A nanobody against a YozE SAM-like domain

The nanobody covered a mostly helical surface of the YozE SAM-like domain-containing protein. An acidic stretch formed one side of the patch, two helical segments and their connecting loop formed the other, and nonpolar side chains lay among the polar ones.

Target sequence: MNFYNYMMKNHLNEKSPRGDLARDMKEDRDFPKNKTGKFKGWKRLIKNYLESQGACYDCMMTFEEAWKEYENCERKRLNLPLLKE

Starting nanobody: QVQLVESGGGVVQPGRSLRLSCAASGFTLSSYAMGWYRQAPGKQRELVASISGFSGSTNYADSVKGRFTISRDNSKNTMYLQMNSLKPEDTAVYYCAKAALMYSSGVFAYWGQGTQVTVSS

Co-folded model of the target and the binder:
Amino acid sequence: MNFYNYMMKNHLNEKSPRGDLARDMKEDRDFPKNKTGKFKGWKRLIKNYLESQGACYDCMMTFEEAWKEYENCERKRLNLPLLKE
Amino acid sequence: QVQLVESGGGVVQPGRSLRLSCAASGFTLSSYAMGWYRQAPGKQRELVASISGFSGSTNYADSVKGRFTISRDNSKNTMYLQMNSLKPEDTAVYYCAKAALMYSSGVFAYWGQGTQVTVSS
């Protein structure tokens, strides 16, 4: 499952900054949607996109926390070691 | 649903103060850049003050610097504009505005209905 679909599935209706991010990603037709793949490459691509759009520090922190959750969820599904920290 | 409801407008004499409120619902106010705009009759809507979602950094139009203060109360999901030393030139409908996206600080896409401020002698 890619990060975009993860956010739509799990956080779209959540009353939180994470839910706000999910809803904004849905409204943004230009948001990068990866198919599958390498966590670091896609994380960097999405991070660069958010920064290019003018994302503030709080938005970037919200993204980092949501990405860590997503990556650990995918690592569990793929039977890979979870992220430390 | 995003909703923005302004209140606190009225008719006041020059030199007096007003405090505008913008009650927000449907989103976390502190996650977004927010702004106060005003529009006088026959004029374009202009930015008066803004506050960033990060740190709460503020910016003001030159015409209101030193007189107006933007603030927010995150526990009430409400933004304020304290307007001191009001002048007839401040007469306008005042709107609160929300950035379109959490990561879009320069594009405001959601607006309140506005509250009238009239400064007359």
């Amino acid at each position: 499952m890619n990060f975009y679909n993860y956010m739509m599935k799990n956080h779209l209706n959540e009353k939180s900054p994470r839910g706000d991010l999910a809803r904004d990603m849905k409204e943004d037709r230009d948001f990068p949607k990866n198919k599958t793949g390498k966590f670091k490459g896609w994380k960097r691509l999405i991070k660069n996109y958010l920064e290019s759009q003018g994302a503030c520090y709080d938005c970037m922190m919200t993204f980092e926390e949501a990405w860590k959750e997503y990556e650990n969820c995918e690592r569990k599904r793929l039977n890979l070691p979870l992220l430390k920290e | 649903q995003v909703q923005l409801v302004e209140s606190g407008g009225g008719v006041v004499q020059p030199g007096r103060s007003l405090r505008l409120s913008c009650a927000a619902s449907g989103f976390t106010l502190s996650s977004y850049a927010m702004g106060w705009y005003r529009q006088a009759p026959g004029k374009q809507r202009e930015l008066v003050a803004s506050i960033s979602g990060f740190s709460g950094s503020t910016n003001y139009a030159d015409s209101v610097k030193g007189r107006f203060t933007i603030s927010r109360d995150n526990s009430k999901n409400t933004m304020y504009l304290q307007m001191n030393s009001l002048k007839p030139e401040d007469t306008a409908v005042y709107y609160c505005a929300k950035a379109a996206l959490m990561y879009s600080s320069g594009v405001f896409a959601y607006w309140g209905q506005g509250t009238q401020v009239t400064v007359s002698s």

All structures and effects on binding were computed, not measured, and may be mistaken. Residues are numbered sequentially along each chain, not by an antibody scheme. Each candidate was made from the best design so far and compared with it.

The first candidate, F54→Y in the binder's CDR2 loop, ranked about the same and was not kept. Phenylalanine had rested against target C56 and D58. Tyrosine stayed beside D58 and hydrogen-bonded to it through backbone, but left C56, while binder M102 lost touch with target P17. The gain and losses may have cancelled.

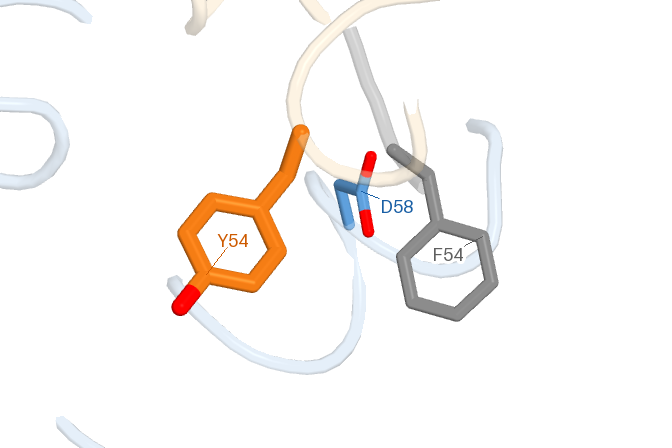
F54→Y near target D58, with the old binder laid onto the new pose (old side chain gray, new orange, target residues blue). These views use one predicted model apiece and draw its polar contacts as dashes; the text counts only contacts that most of the models share.

With M102→F in CDR3, the nanobody was a poorer predicted binder. Methionine had reached target P17, D20, L21 and C59, with a backbone hydrogen bond to D24. The variant could not be placed reliably, so it is only an inference that a flexible chain suited this site better than a rigid ring.

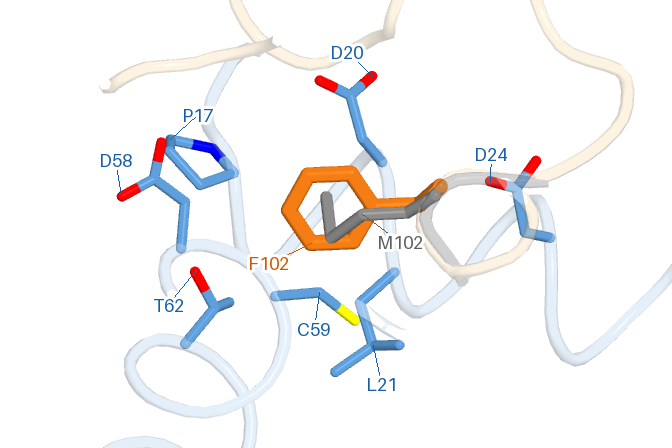
M102→F among target P17, D20, L21, D24 and C59.

Next door, Y103→I ranked worse. The binder's tyrosine had lain against target L21, D28, L50, Q53, A55 and C59 and hydrogen-bonded to D28. No dependable binding arrangement emerged for isoleucine, which is nonpolar but lacks both the ring's reach and its hydroxyl.

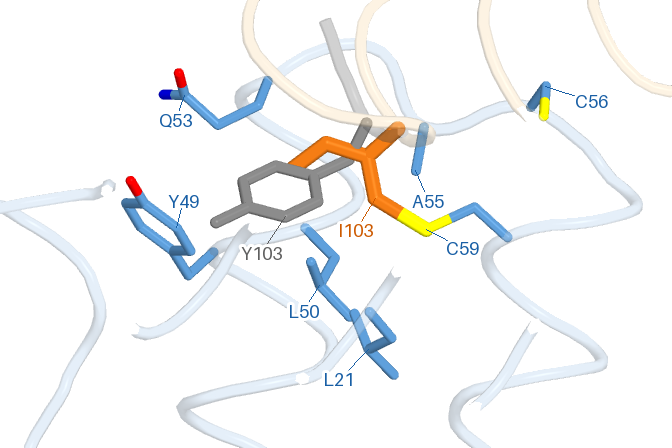
Y103→I with target L21, L50, Q53, A55 and C59.

A100→D, also in CDR3, was predicted to be damaging. Alanine had only grazed target D24, and the variant's placement was uncertain. A new negative charge beside an acidic helix was a plausible cause.

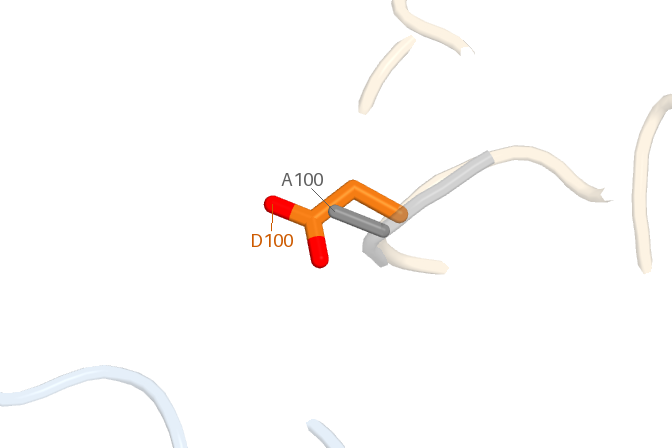
A100→D, with no target residue close enough to be drawn.

Y103→S likewise ranked worse, leaving the starting design in the lead. Serine kept a hydroxyl, but was probably too short to span target L21, D28 and L50 as tyrosine had. Its own contacts could not be established.

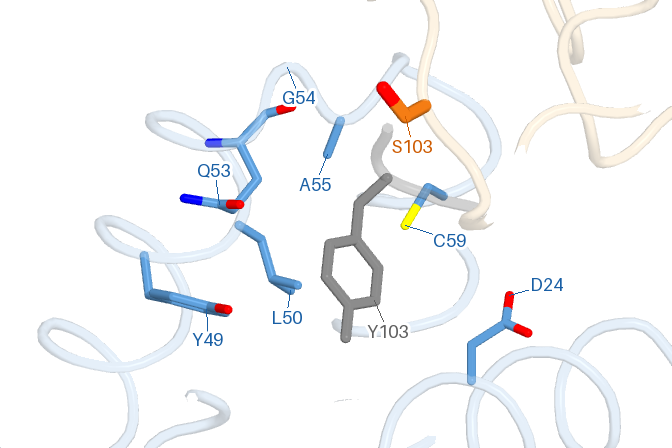
Y103→S laid onto the earlier pose, near target D24, L50, Q53 and A55.

The next candidate paired S31→V in CDR1 with L101→Y in CDR3, and the modelled interface improved greatly. Serine had only brushed target P17 and D20, whereas valine settled against the nonpolar P17. Tyrosine retained leucine's contacts with target D24 and D28 and extended to E27. Binder Y103 also gained target D24 and lost C59. Both new side chains appeared to cover the helix more fully, though their contributions could not be separated. Both were carried forward.

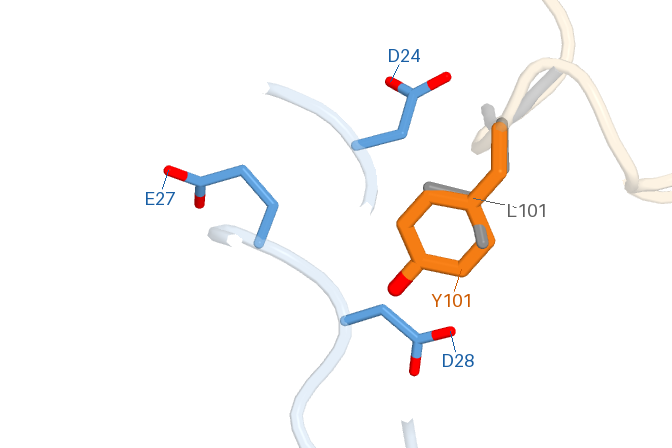
L101→Y beside target D24, E27 and D28.

G53→P in CDR2 was predicted to be advantageous and was kept. Glycine had made no consistent contact, and proline only skimmed target C56, while binder V31 gained contact with target D20. Because proline restricts the backbone, a steadier loop may have mattered more than the direct touch.

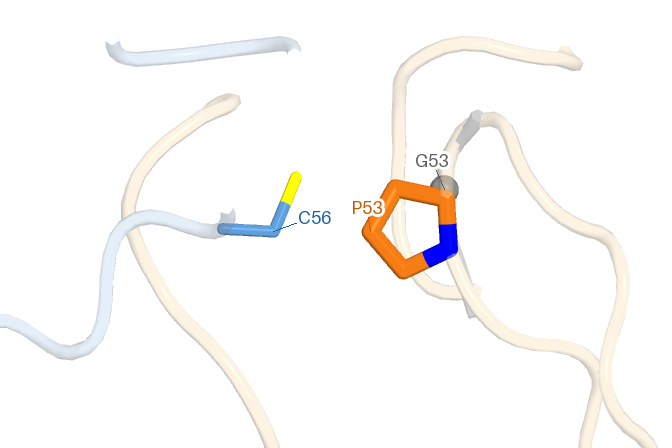
G53→P near target C56.

Combining Y101→H and M102→F in CDR3 gave a far poorer predicted binder. Histidine held target D24 but lost E27 and D28. Phenylalanine preserved most of methionine's contacts, by now including target T62, but gave up D20. Elsewhere, binder F54 lost target C59, and binder Y103 gained a hydrogen bond to the backbone of target D24. Thinner coverage of the acidic helix may explain the decline. M102→F had already ranked worse alone, so histidine's share was unclear.

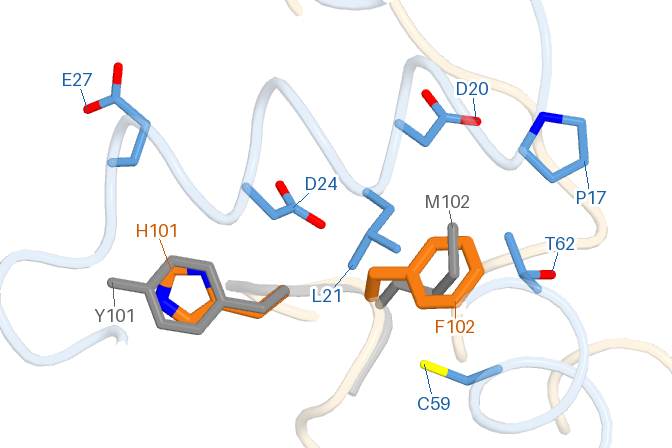
Y101→H and M102→F with target P17, D20, L21, D24, E27, C59 and T62.

With G26→T in CDR1 and Y103→F in CDR3, the modelled interface deteriorated sharply. Glycine's faint contacts with target D20 and R23 disappeared. Phenylalanine lost tyrosine's broad packing and its hydrogen bonds to target D28 and A55, making only a backbone-to-backbone bond with C56. This suggested that the hydroxyl helped seat the ring, although threonine could also have disturbed CDR1.

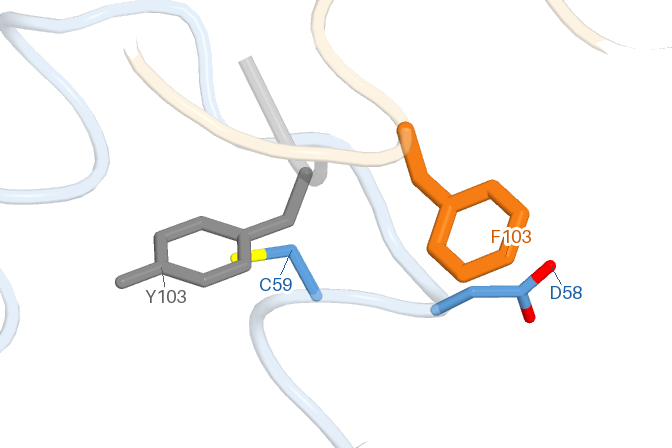
Y103→F near target D58 and C59, with the old binder laid onto the new pose.

The CDR3 mutation Y101→P ranked worse. Proline reached target D24 but not E27 or D28. Its binder neighbours shifted too, with M102 losing target T62 and Y103 losing D24. Proline was probably too short here and may have bent the loop unfavorably.

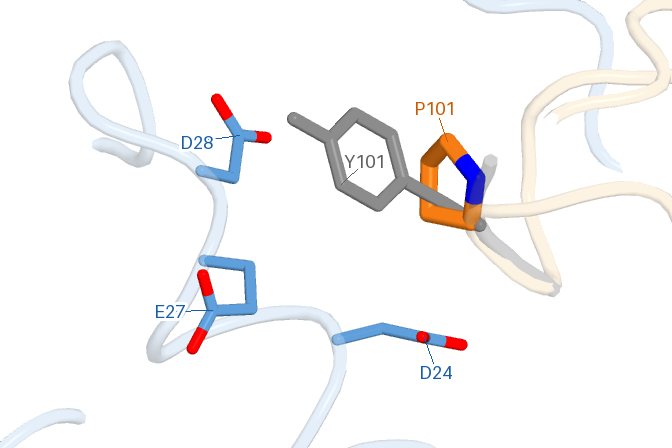
Y101→P beside target D24, E27 and D28.

Further along CDR3, S105→P gave a better predicted binder and became part of the best design so far. Serine had made only glancing contact with target Q53 and G54. Proline sat against G54, and binder Y103 gained a hydrogen bond to the backbone of target D24. Glycine leaves its backbone exposed, which may have offered the ring a close fit, and stiffening this part of CDR3 may also have helped.

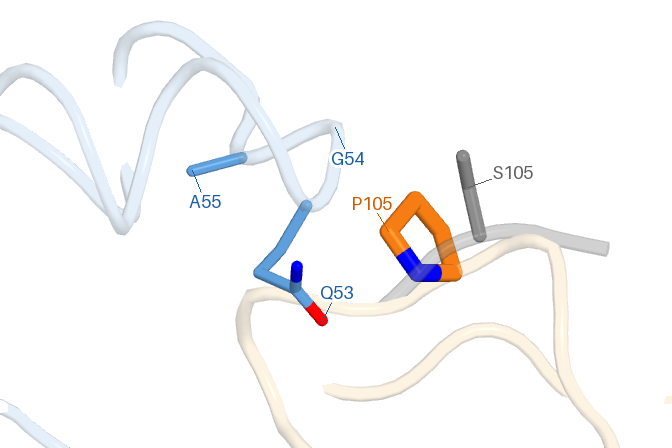
S105→P beside target Q53, G54 and A55.

A candidate carrying Y101→K and M102→Y ranked far worse. The binder's tyrosine had lain along target D24, E27 and D28, bonding to the E27 backbone, while methionine had bridged both sides of the patch. The variant had no trustworthy placement. Lysine might seem suited to an acidic surface, but any attraction was apparently outweighed by the lost ring, the added bulk at position 102, or both.

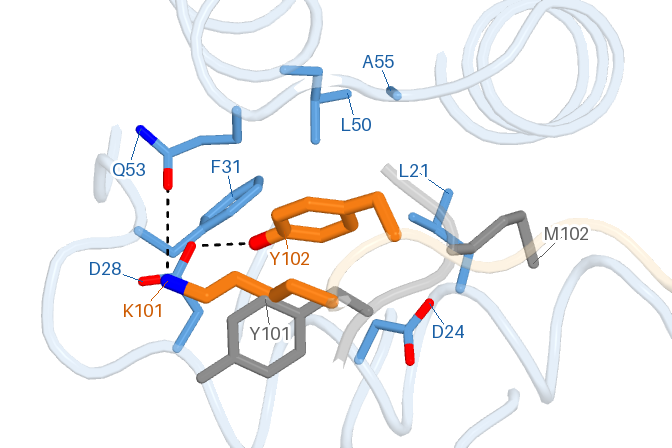
Y101→K and M102→Y with target L21, D24, D28, F31 and L50.

After F27→N in CDR1, the nanobody was predicted to bind worse. Phenylalanine had scarcely met target D20, and asparagine formed a hydrogen bond to it, so the contacts did not explain the result. The ring may have supported CDR1 from within.

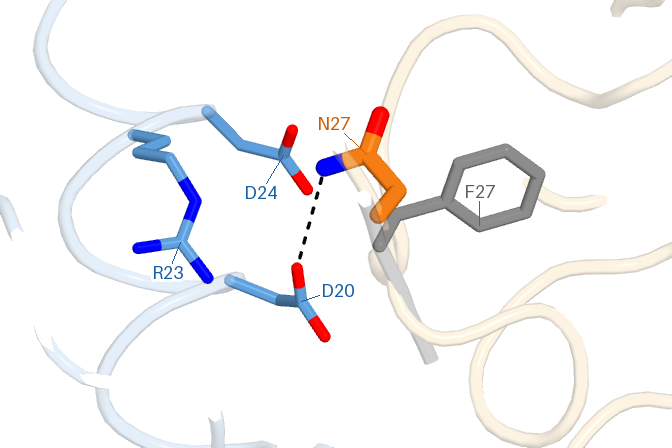
F27→N near target D20, R23 and D24.

Together, Y32→T in CDR1 and P53→N in CDR2 were predicted to be severely damaging. Tyrosine had leaned on target D20 and D24 and hydrogen-bonded to D24, while proline had lightly touched C56. The new complex was too uncertain to interpret. Shorter reach at position 32 and a looser CDR2 were both possible causes.

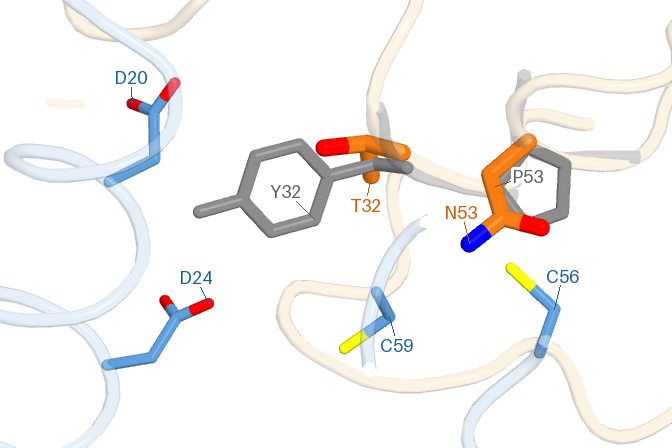
Y32→T and P53→N laid onto the earlier pose, with target D20, D24, C56 and C59.

Y32→I in CDR1 with Y101→N in CDR3 also ranked far worse. Isoleucine lost target D20 and the hydrogen bond to D24, which it now hardly reached. Asparagine kept D24 but lost E27 and D28, and binder Y103 stopped packing against target D24 and F31. Smaller side chains apparently could not cover the helix as the tyrosines had, though neither mutation was tested alone.

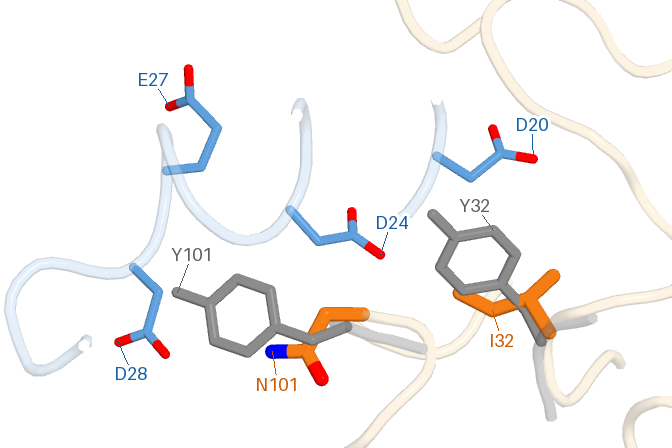
Y32→I and Y101→N with target D20, D24, E27 and D28.

V31→R in CDR1 produced a poorer predicted binder. Valine had rested on target P17 and D20. Arginine contacted S16 and P17, hydrogen-bonded to the S16 backbone and formed a salt bridge with D20. However, binder T28 lost its hydrogen bonds to D20, and target C59 exchanged contact with binder F54 for Y103. The salt bridge may have displaced interactions worth more than it supplied.

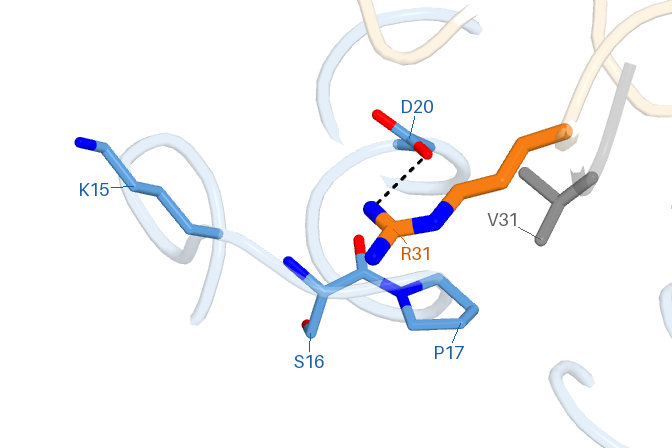
V31→R near target K15, S16, P17 and D20.

The best design overall carried S31→V, G53→P, L101→Y and S105→P. It ranked far better than the start, and its interface was predicted with confidence.

Final nanobody: QVQLVESGGGVVQPGRSLRLSCAASGFTLSVYAMGWYRQAPGKQRELVASISPFSGSTNYADSVKGRFTISRDNSKNTMYLQMNSLKPEDTAVYYCAKAAYMYSPGVFAYWGQGTQVTVSS

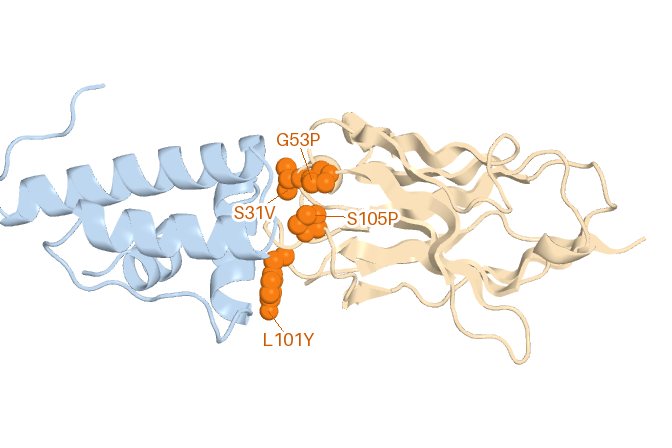
The final complex, with the target pale blue, the binder pale orange and side chains that differ from the start as orange spheres.

Against this target, the predictions favored an interface carried by binder positions 101 to 103. They preferred tyrosine at 101, lying along target D24, E27 and D28, and flexible methionine at 102, among target P17, L21, C59 and T62. At 103 they preferred another tyrosine, which met target L21, F31 and L50 while hydrogen-bonding to D28.

Around that core, the favored binder had T28 and Y32 hydrogen-bonding to target D20 and D24 respectively, a compact valine at 31 against target P17, and prolines at 53 and 105. Position 54 accepted phenylalanine or tyrosine. The predictions argued against shrinking the interface tyrosines, putting proline at 101 or a ring at 102, adding an acid at 100, and exchanging F27 for asparagine. Although the surface was acidic, neither candidate with an added lysine or arginine ranked better, and close packing with uncharged hydrogen-bonding side chains was the favored way to cover it.